Mutating a helical minibinder against a Clostridium dUTPase

Our target was the dimeric dUTPase from Clostridium, an enzyme that hydrolyses dUTP. The site was a mostly helical surface bordered by loops, rich in aspartate and glutamate, with a small hydrophobic patch among the charges. Every structure and every effect described here came from computation, and none from experiment.

The target sequence: MNLQYLFKLQKDLNEKVYVSRNLDESILNSKNFLALLVELGKLANETKSFEYWSDAKPSTKGVLLDSYVDCFHLILTLGLDKLYTNISPKLKPNDYNISEQFLNLYVDINDLMVTSSKDHYITLFEDFLSLGLRLGFSLNEIENSYIIKNTSNNKKIK

The starting binder, 66 residues long: NRMRRYYQARLLALRAEHARTHARLQGLDPGDDEEERAELERELAELREQQRYAKAMIFKAMRAEQ

Computed backbone of the complex, before any changes:
């Protein structure tokens, strides 16, 4: 996974959105946190991991990956917001079940929001990658799906 | 349970220590104190891992209380 390239792609897209919508990026950080919390909840919903009251099956790998990438672009945006882009996140093993991985990610997001630091961002990034592995994605699948979606979104901006 | 309370208290202490260590790192002048900067960054990384473990133990304890 080439993180510097992915950060560049996200930065270019964000700047295009900021210009096209006449936005001041300095006031968007709290909205980016809220958007990530929402998108993470949508991903959790697609896994059906907490629905003990339902027979619903998880969404397909393609739907899960698409939703995962919606979270990933916000993860990259949070790093750009704080200039935490010079990082080398590592894939860390954990004993969480899927529901616990989501709960832990909400705690990681809160830690970064309340006490902004590069190491809290690295923790969030690493734990988010661990979720992707648990959902059955390779780093290459994540990277490729992100690039395709970023390119598509970039073409849609006037 | 007693395990959950232990790790909740530990997480609070780890967060307080993280905030203090982070403040010390932010107080260093760029280019000065390179050795102290590296030590504080290592300490922050260790605190990050200890927080990760404490959170995992809290979630496991919550599961057992079901």
């Amino acid at each position: 996974m080439n993180l510097q390239y992915l950060f560049k792609l996200q930065k270019d897209l964000n700047e295009k959105v900021y210009v096209s919508r006449n936005l001041d990026e300095s006031i968007l950080n709290s909205k980016n946190f809220l958007a990530l919390l929402v998108e993470l909840g949508k991903l959790a919903n697609e896994t059906k991991s907490f629905e003990y009251w339902s027979d619903a099956k998880p969404s397909t790998k393609g739907v899960l990956l698409d939703s995962y990438v919606d979270c990933f672009h916000l993860i990259l945006t949070l790093g750009l917001d704080k200039l935490y882009t010079n990082i080398s996140p590592k894939l860390k093993p954990n004993d969480y079940n899927i529901s616990e991985q989501f709960l832990n990610l909400y705690v990681d997001i809160n830690d970064l929001m309340v006490t902004s630091s590069k190491d809290h961002y690295i923790t969030l990034f690493e734990d988010f990658l661990s979720l992707g592995l648990r959902l059955g994605f390779s780093l290459n699948e994540i990277e490729n799906s992100y690039i395709i979606k970023n390119t598509s979104n970039n073409k849609k901006i006037k | 349970n007693r395990m959950r309370r232990y790790y909740q208290a530990r997480l609070l202490a780890l967060r307080a220590e993280h905030a203090r260590t982070h403040a010390r790192l932010q107080g260093l002048d760029p280019g000065d104190d390179e050795e102290e900067r590296a030590e504080l960054e290592r300490e922050l990384a260790e605190l990050r891992e200890q927080q990760r473990y404490a959170k995992a133990m809290i979630f496991k304890a919550m599961r057992a209380e079901q």

The binder presented two helices to the site, the first carrying Arg15, His18 and His22, and the second a row of side chains from Arg48 to Arg63. At each step a script mutated the best design so far, the incumbent, and the variant was compared with it.

Step 1. We began with Y53E, at a second-helix tyrosine that had no lasting contact with the target. The mutation was predicted to be harmless, but the starting design remained the incumbent. The variant could not be placed reliably, so we cannot say what the glutamate touched.

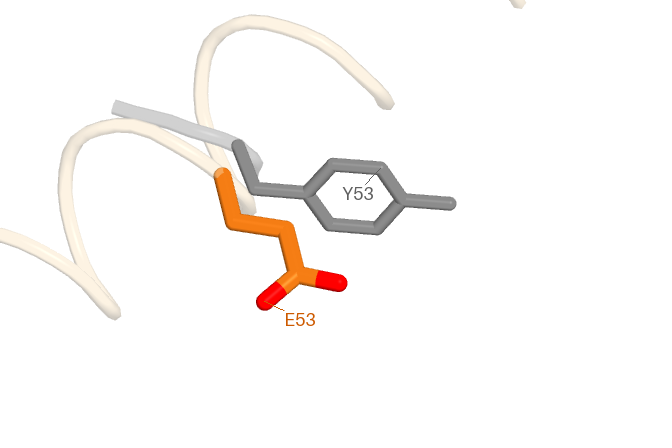
Y53E, with the old side chain gray and the new one orange; target residues, blue in the close-ups, are too distant to appear here. Each close-up shows one of several predicted models, with close polar atoms joined by dashes; the description keeps to bonds found in a majority of the models.

Step 2. R2P+M3E changed the start of the first helix, where neither residue engaged the target. Predicted affinity held level, and the pair was not kept. The new residues made no steady contact either, and a helix's first turn generally accommodates proline and glutamate well.

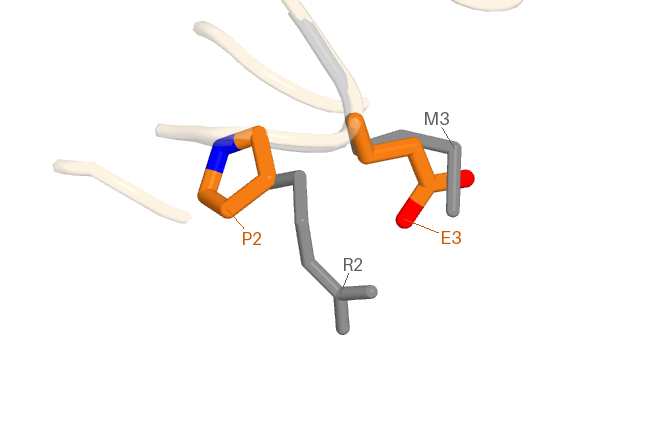
R2P+M3E, with no target residue near enough to draw.

Step 3. R15K+R63K replaced an arginine on each helix. Binder Arg15 had formed a salt bridge with target Asp111, and binder Arg63 with target Glu100. The modelled interaction got weaker, and the incumbent stayed. No dependable pose emerged. Since lysine preserves the charge, arginine's reach or its broad hydrogen-bonding head probably mattered at one or both positions.

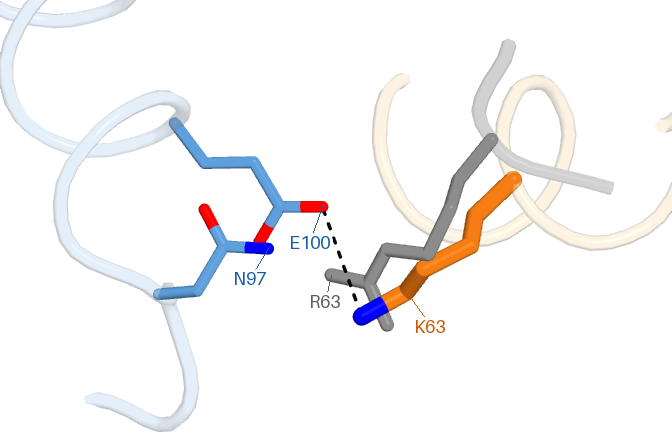
R63K beside target Asn97 and Glu100.

Step 4. Next came F59N+R63N. Binder Phe59 had rested against target Tyr96, Glu100, Leu103 and Asn104, a helical turn from the Arg63 salt bridge. This variant came out behind in the prediction and was dropped. Its placement was uncertain, but a small, neutral asparagine seems a poor substitute either for a ring covering a hydrophobic patch or for a charge facing an acid.

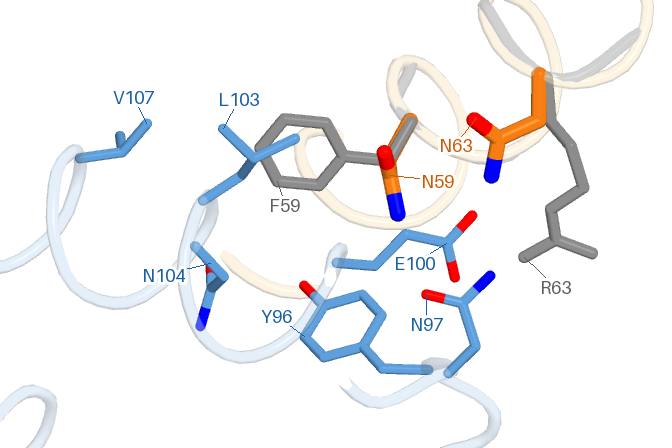
F59N+R63N laid onto the earlier design's pose, with target Tyr96, Glu100, Leu103 and Asn104 among the residues drawn.

Step 5. L44Y altered a second-helix leucine that only grazed target Asp119. The predicted effect was negative, so leucine stayed. There was no trustworthy pose to inspect, and so light a contact hardly explains the loss. Perhaps the larger ring crowded the edge of the interface.

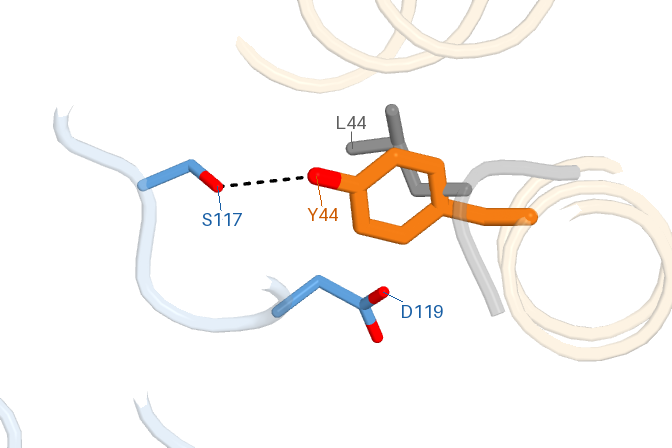
L44Y near target Ser117 and Asp119.

Step 6. R15N+R63N returned to the binder arginines that paired with target Asp111 and Glu100. Predicted affinity fell, and the variant was set aside. Its contacts could not be established, though asparagine lacks both the charge and the length for those salt bridges. As with the lysines, we cannot divide the loss between the positions.

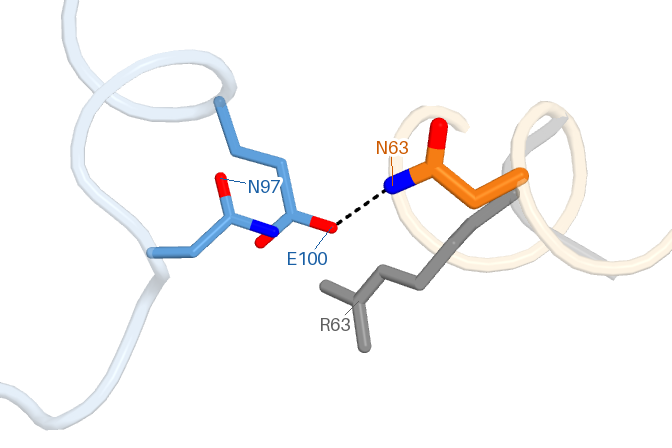
R63N with target Asn97 and Glu100.

Step 7. K55W+K60A exchanged two second-helix lysines. Lys55 had lain against target Val107 while bridging to Asp108 and Asp111, and binder Lys60 had paired with target Asp95. The combination was predicted to be harmful and was discarded. The new geometry was unresolved. Removing positive charges from such an acidic neighborhood is a plausible cause, as is the bulk of tryptophan.

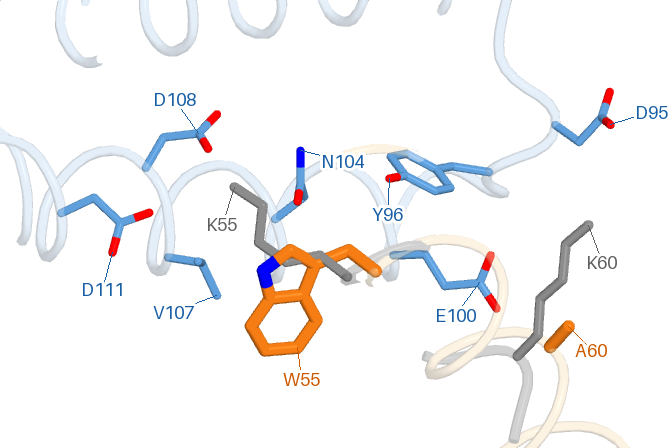
K55W+K60A amid target residues including Asp95, Val107, Asp108 and Asp111.

Step 8. H22L changed a first-helix histidine that leaned on Ser117 in a target loop. The modelled interaction was about as strong as before, and the incumbent stood. Leucine leaned on the same serine, suggesting that this contact did not require histidine's polar ring. Elsewhere, binder Lys55 lost its salt bridge to target Asp111 without an evident net cost.

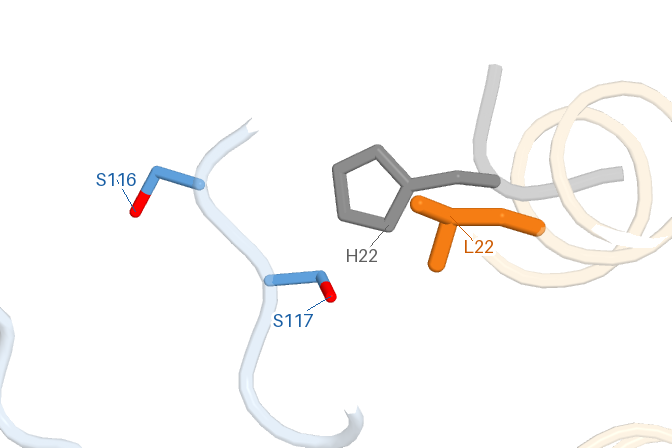
H22L next to target Ser116 and Ser117.

Step 9. E49D+Y53E shortened binder Glu49 and repeated the mutation at the noncontacting Tyr53. Glu49 had mixed surroundings on the target: a salt bridge with Lys92, but the like charge of Glu126 close by. The variant came out even in the prediction and was not adopted. Asp49 only brushed Lys92, and Glu53 found no partner. Shortening the acid may have reduced attraction and repulsion together.

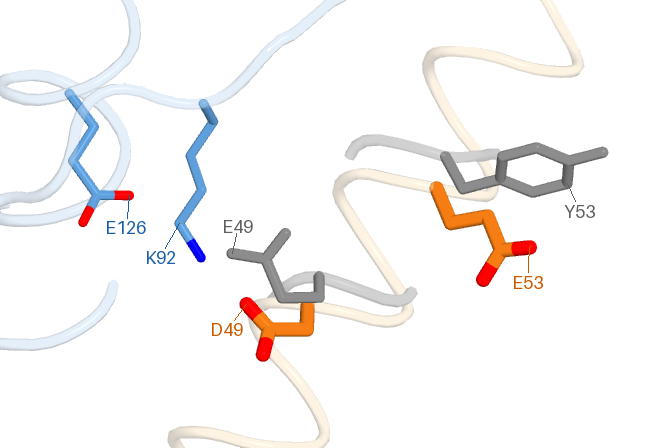
E49D+Y53E with target Lys92 and Glu126.

Step 10. E36L replaced a glutamate early in the second helix that had no stable contact with the target. The predicted effect was neutral, and the incumbent was unchanged. Leucine was equally unengaged, so removing a negative charge this far from the site apparently mattered little.

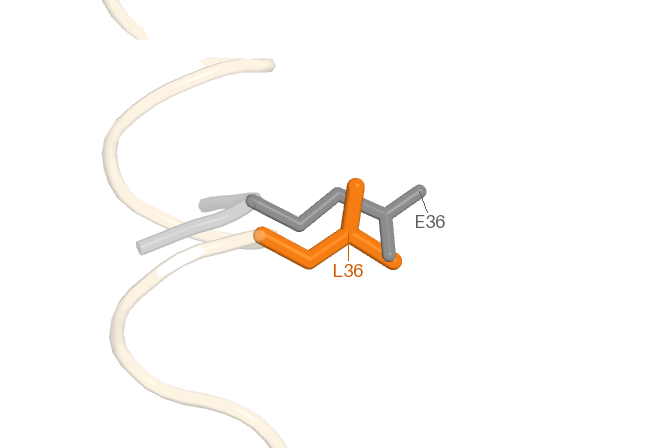
E36L, with no target residue within drawing range.

Step 11. N1S+A45R changed the binder's first residue and a second-helix alanine, neither in regular touch with the target. Predicted affinity scarcely moved, and neither mutation was retained. The new side chains found no lasting partners. Meanwhile binder His18 lost its hydrogen bond and packing with target Asp119, and binder Lys55 came off target Val107. Simply adding an arginine near an acidic surface did not seem to be enough.

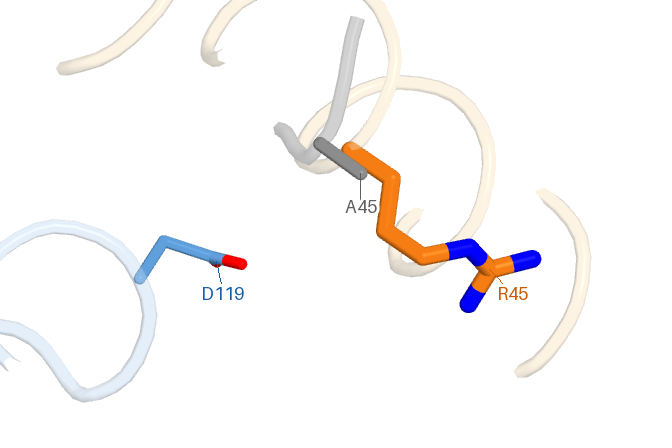
A45R near target Asp119.

Step 12. L44H put histidine in place of the binder leucine that skimmed target Asp119. The modelled interaction weakened, and leucine was again retained. The variant had no well-defined pose. With tyrosine and histidine both unfavorable, this position may suit an aliphatic side chain better than a ring bearing polar atoms.

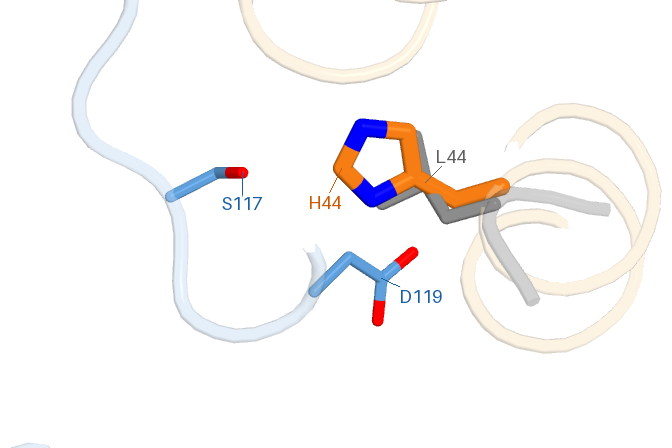
L44H beside target Ser117 and Asp119.

Step 13. E39A+E49W removed two acids from the second helix. Glu39 had no persistent target contact, while Glu49 was the residue paired with target Lys92 and close to target Glu126. Predicted affinity rose sharply, and this variant became the incumbent, carrying both mutations forward. Yet neither Ala39 nor Trp49 made steady contact with the target. Instead, binder His18 moved its hydrogen bond and packing from target Asp119 to Ser117, and binder His22 gained contact with target Thr115. One reading is that shedding negative charge, which E49D had preserved, eased repulsion by more than the Lys92 salt bridge was worth. Neither mutation was tried alone, however, so the credit belongs to the pair.

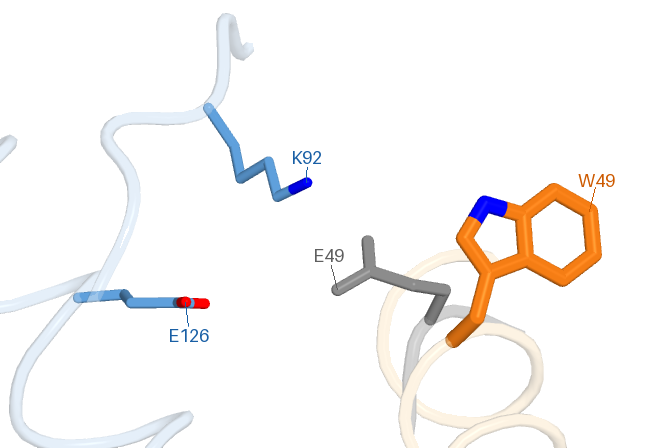
E49W with target Lys92 and Glu126.

Step 14. Q51E changed a second-helix glutamine that, in the new incumbent, hydrogen-bonded to target His120. The modelled interaction got much stronger, and the mutation joined the incumbent. Glu51 kept that hydrogen bond, although it now placed a like charge near target Asp111. Binder His18 gained its own hydrogen bond to His120 while losing its packing against target Ser117, and binder Arg48 left target Thr123. A carboxylate may be a better partner for the histidine than an amide, enough to outweigh the nearby repulsion. So even on an acidic surface, an added acid could be favored where it had a specific partner.

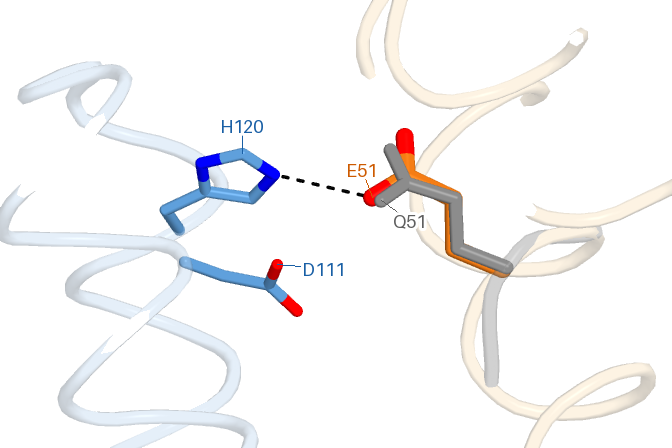
Q51E with target Asp111 and His120.

Step 15. E35P introduced proline near the start of the second helix, at a glutamate with no settled target contact. It was predicted to be harmless, but offered no gain and was left out. Proline also stayed clear of the target, and was probably tolerated because it sat so early in the helix.

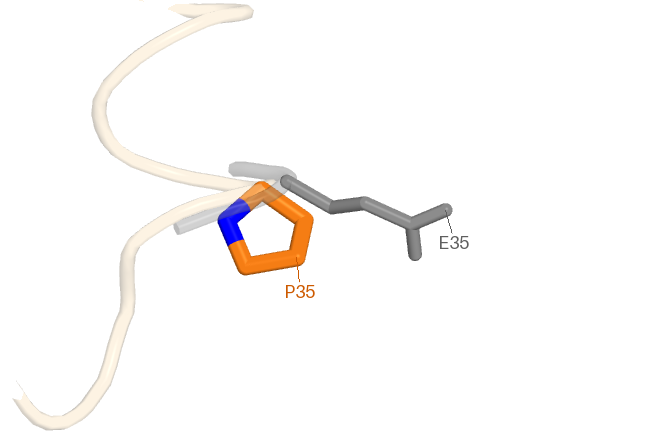
E35P, with no target residue close enough to show.

Step 16. R15Q+K55R changed the binder residues that formed salt bridges with target Asp111, of which Lys55 also met target Val107 and Asp108. The variant came out far behind in the prediction and was rejected. Gln15 had only a hydrogen bond to Asp111. Arg55 kept the lysine's contacts and added hydrogen bonds to the side chain and backbone of target Asn104. Elsewhere, binder Arg48 shifted from target Ile122 to Thr123, and hydrogen bonds disappeared between the binder's Ala56 backbone and target Tyr96, and between binder Arg63 and the target's Asp95 backbone. The lost charge at position 15 may have been responsible, or the larger Arg55 may have displaced its helix. Either way, new local contacts did not guarantee a better prediction.

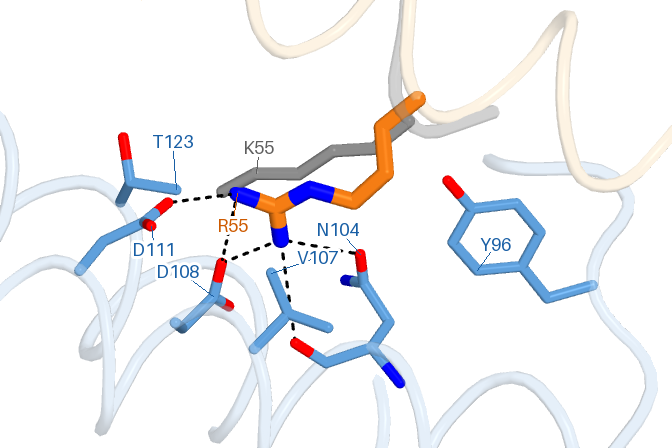
K55R among target residues including Asn104, Val107, Asp108 and Asp111.

Step 17. G27A replaced a glycine late in the first helix, away from the interface. Predicted affinity was essentially unchanged, and glycine stayed. Alanine did not engage the target either, and its greater preference for helices brought no visible benefit.

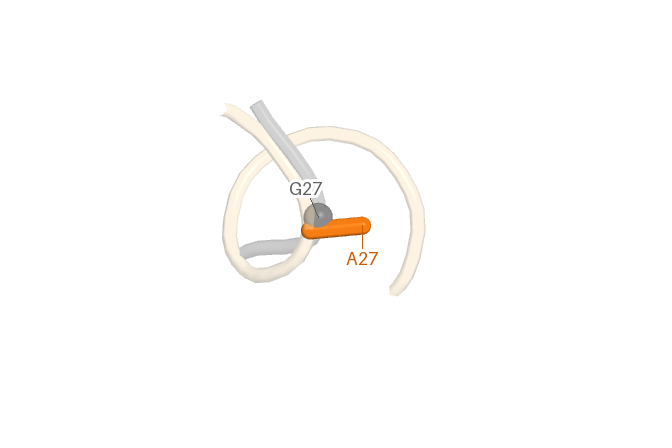
G27A, with no target residue nearby to draw.

Step 18. L44I+R48K made two conservative mutations a helical turn apart. Binder Leu44 had lightly touched target Asp119, while binder Arg48 lay against target Asp119 and Ile122 and formed a salt bridge with that aspartate. The predicted effect was strongly negative, and the incumbent held. The variant could not be positioned with confidence. Lysine may have failed to reproduce arginine's combination of packing and charge pairing, but position 44 had already proved sensitive, so the beta-branched isoleucine is also a suspect.

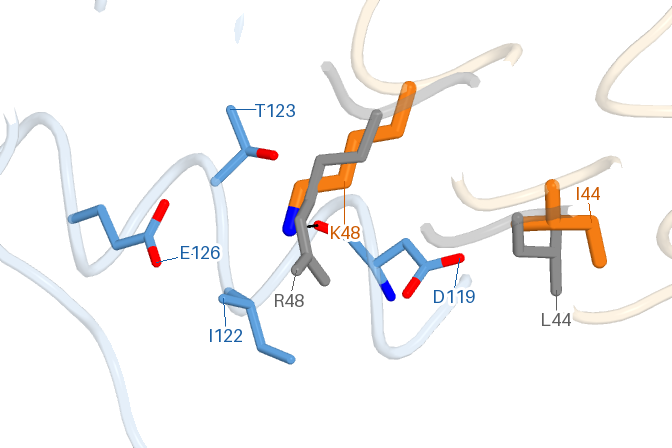
L44I+R48K with target Asp119, Ile122, Thr123 and Glu126.

The best design overall was the incumbent from step 14, which carried E39A+E49W+Q51E. It came out far ahead of the start in the prediction, and its interface was modelled with confidence.

Its sequence: NRMRRYYQARLLALRAEHARTHARLQGLDPGDDEEERAALERELAELRWQERYAKAMIFKAMRAEQ

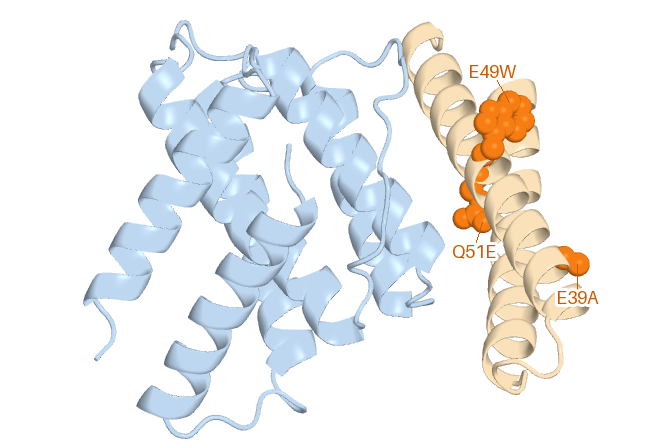
The whole final complex, with the target pale blue, the binder pale orange and the side chains that differ from the start as orange spheres.

So what did this target want from a binder? The predictions favored long, positive side chains set against particular target acids: Arg15 at Asp111, Arg48 at Asp119, Arg52 at Glu126 and Asp127, Lys55 at Asp108 and Asp111, and Arg63 at Glu100. Among these charges, the binder's aromatic Phe59 covered the target patch around Tyr96 and Leu103, with the small Ala56 of the binder alongside. Binder positions 52 and 56 were never mutated, and the others changed only in pairs, so their individual importance is inferred.

Around target His120, the predictions favored hydrogen-bonding partners, with glutamate clearly preferred to glutamine at binder position 51. Binder His18 bonded to target His120 and Ser117, while binder position 22 accepted either histidine or leucine. The predictions also favored the uncharged pair Ala39 and Trp49 over the binder's original glutamates, possibly because repulsion was relieved.

They argued against polar rings in place of binder Leu44, and against the paired mutations that stripped away interface positive charges or the Phe59 ring. Even exchanges between arginine and lysine deserve caution, since every variant containing one came out behind. Mutations confined to the helix ends, away from the site, made little difference. What the predictions favored was a binder whose charged side chains each had the length and shape to meet a specific partner.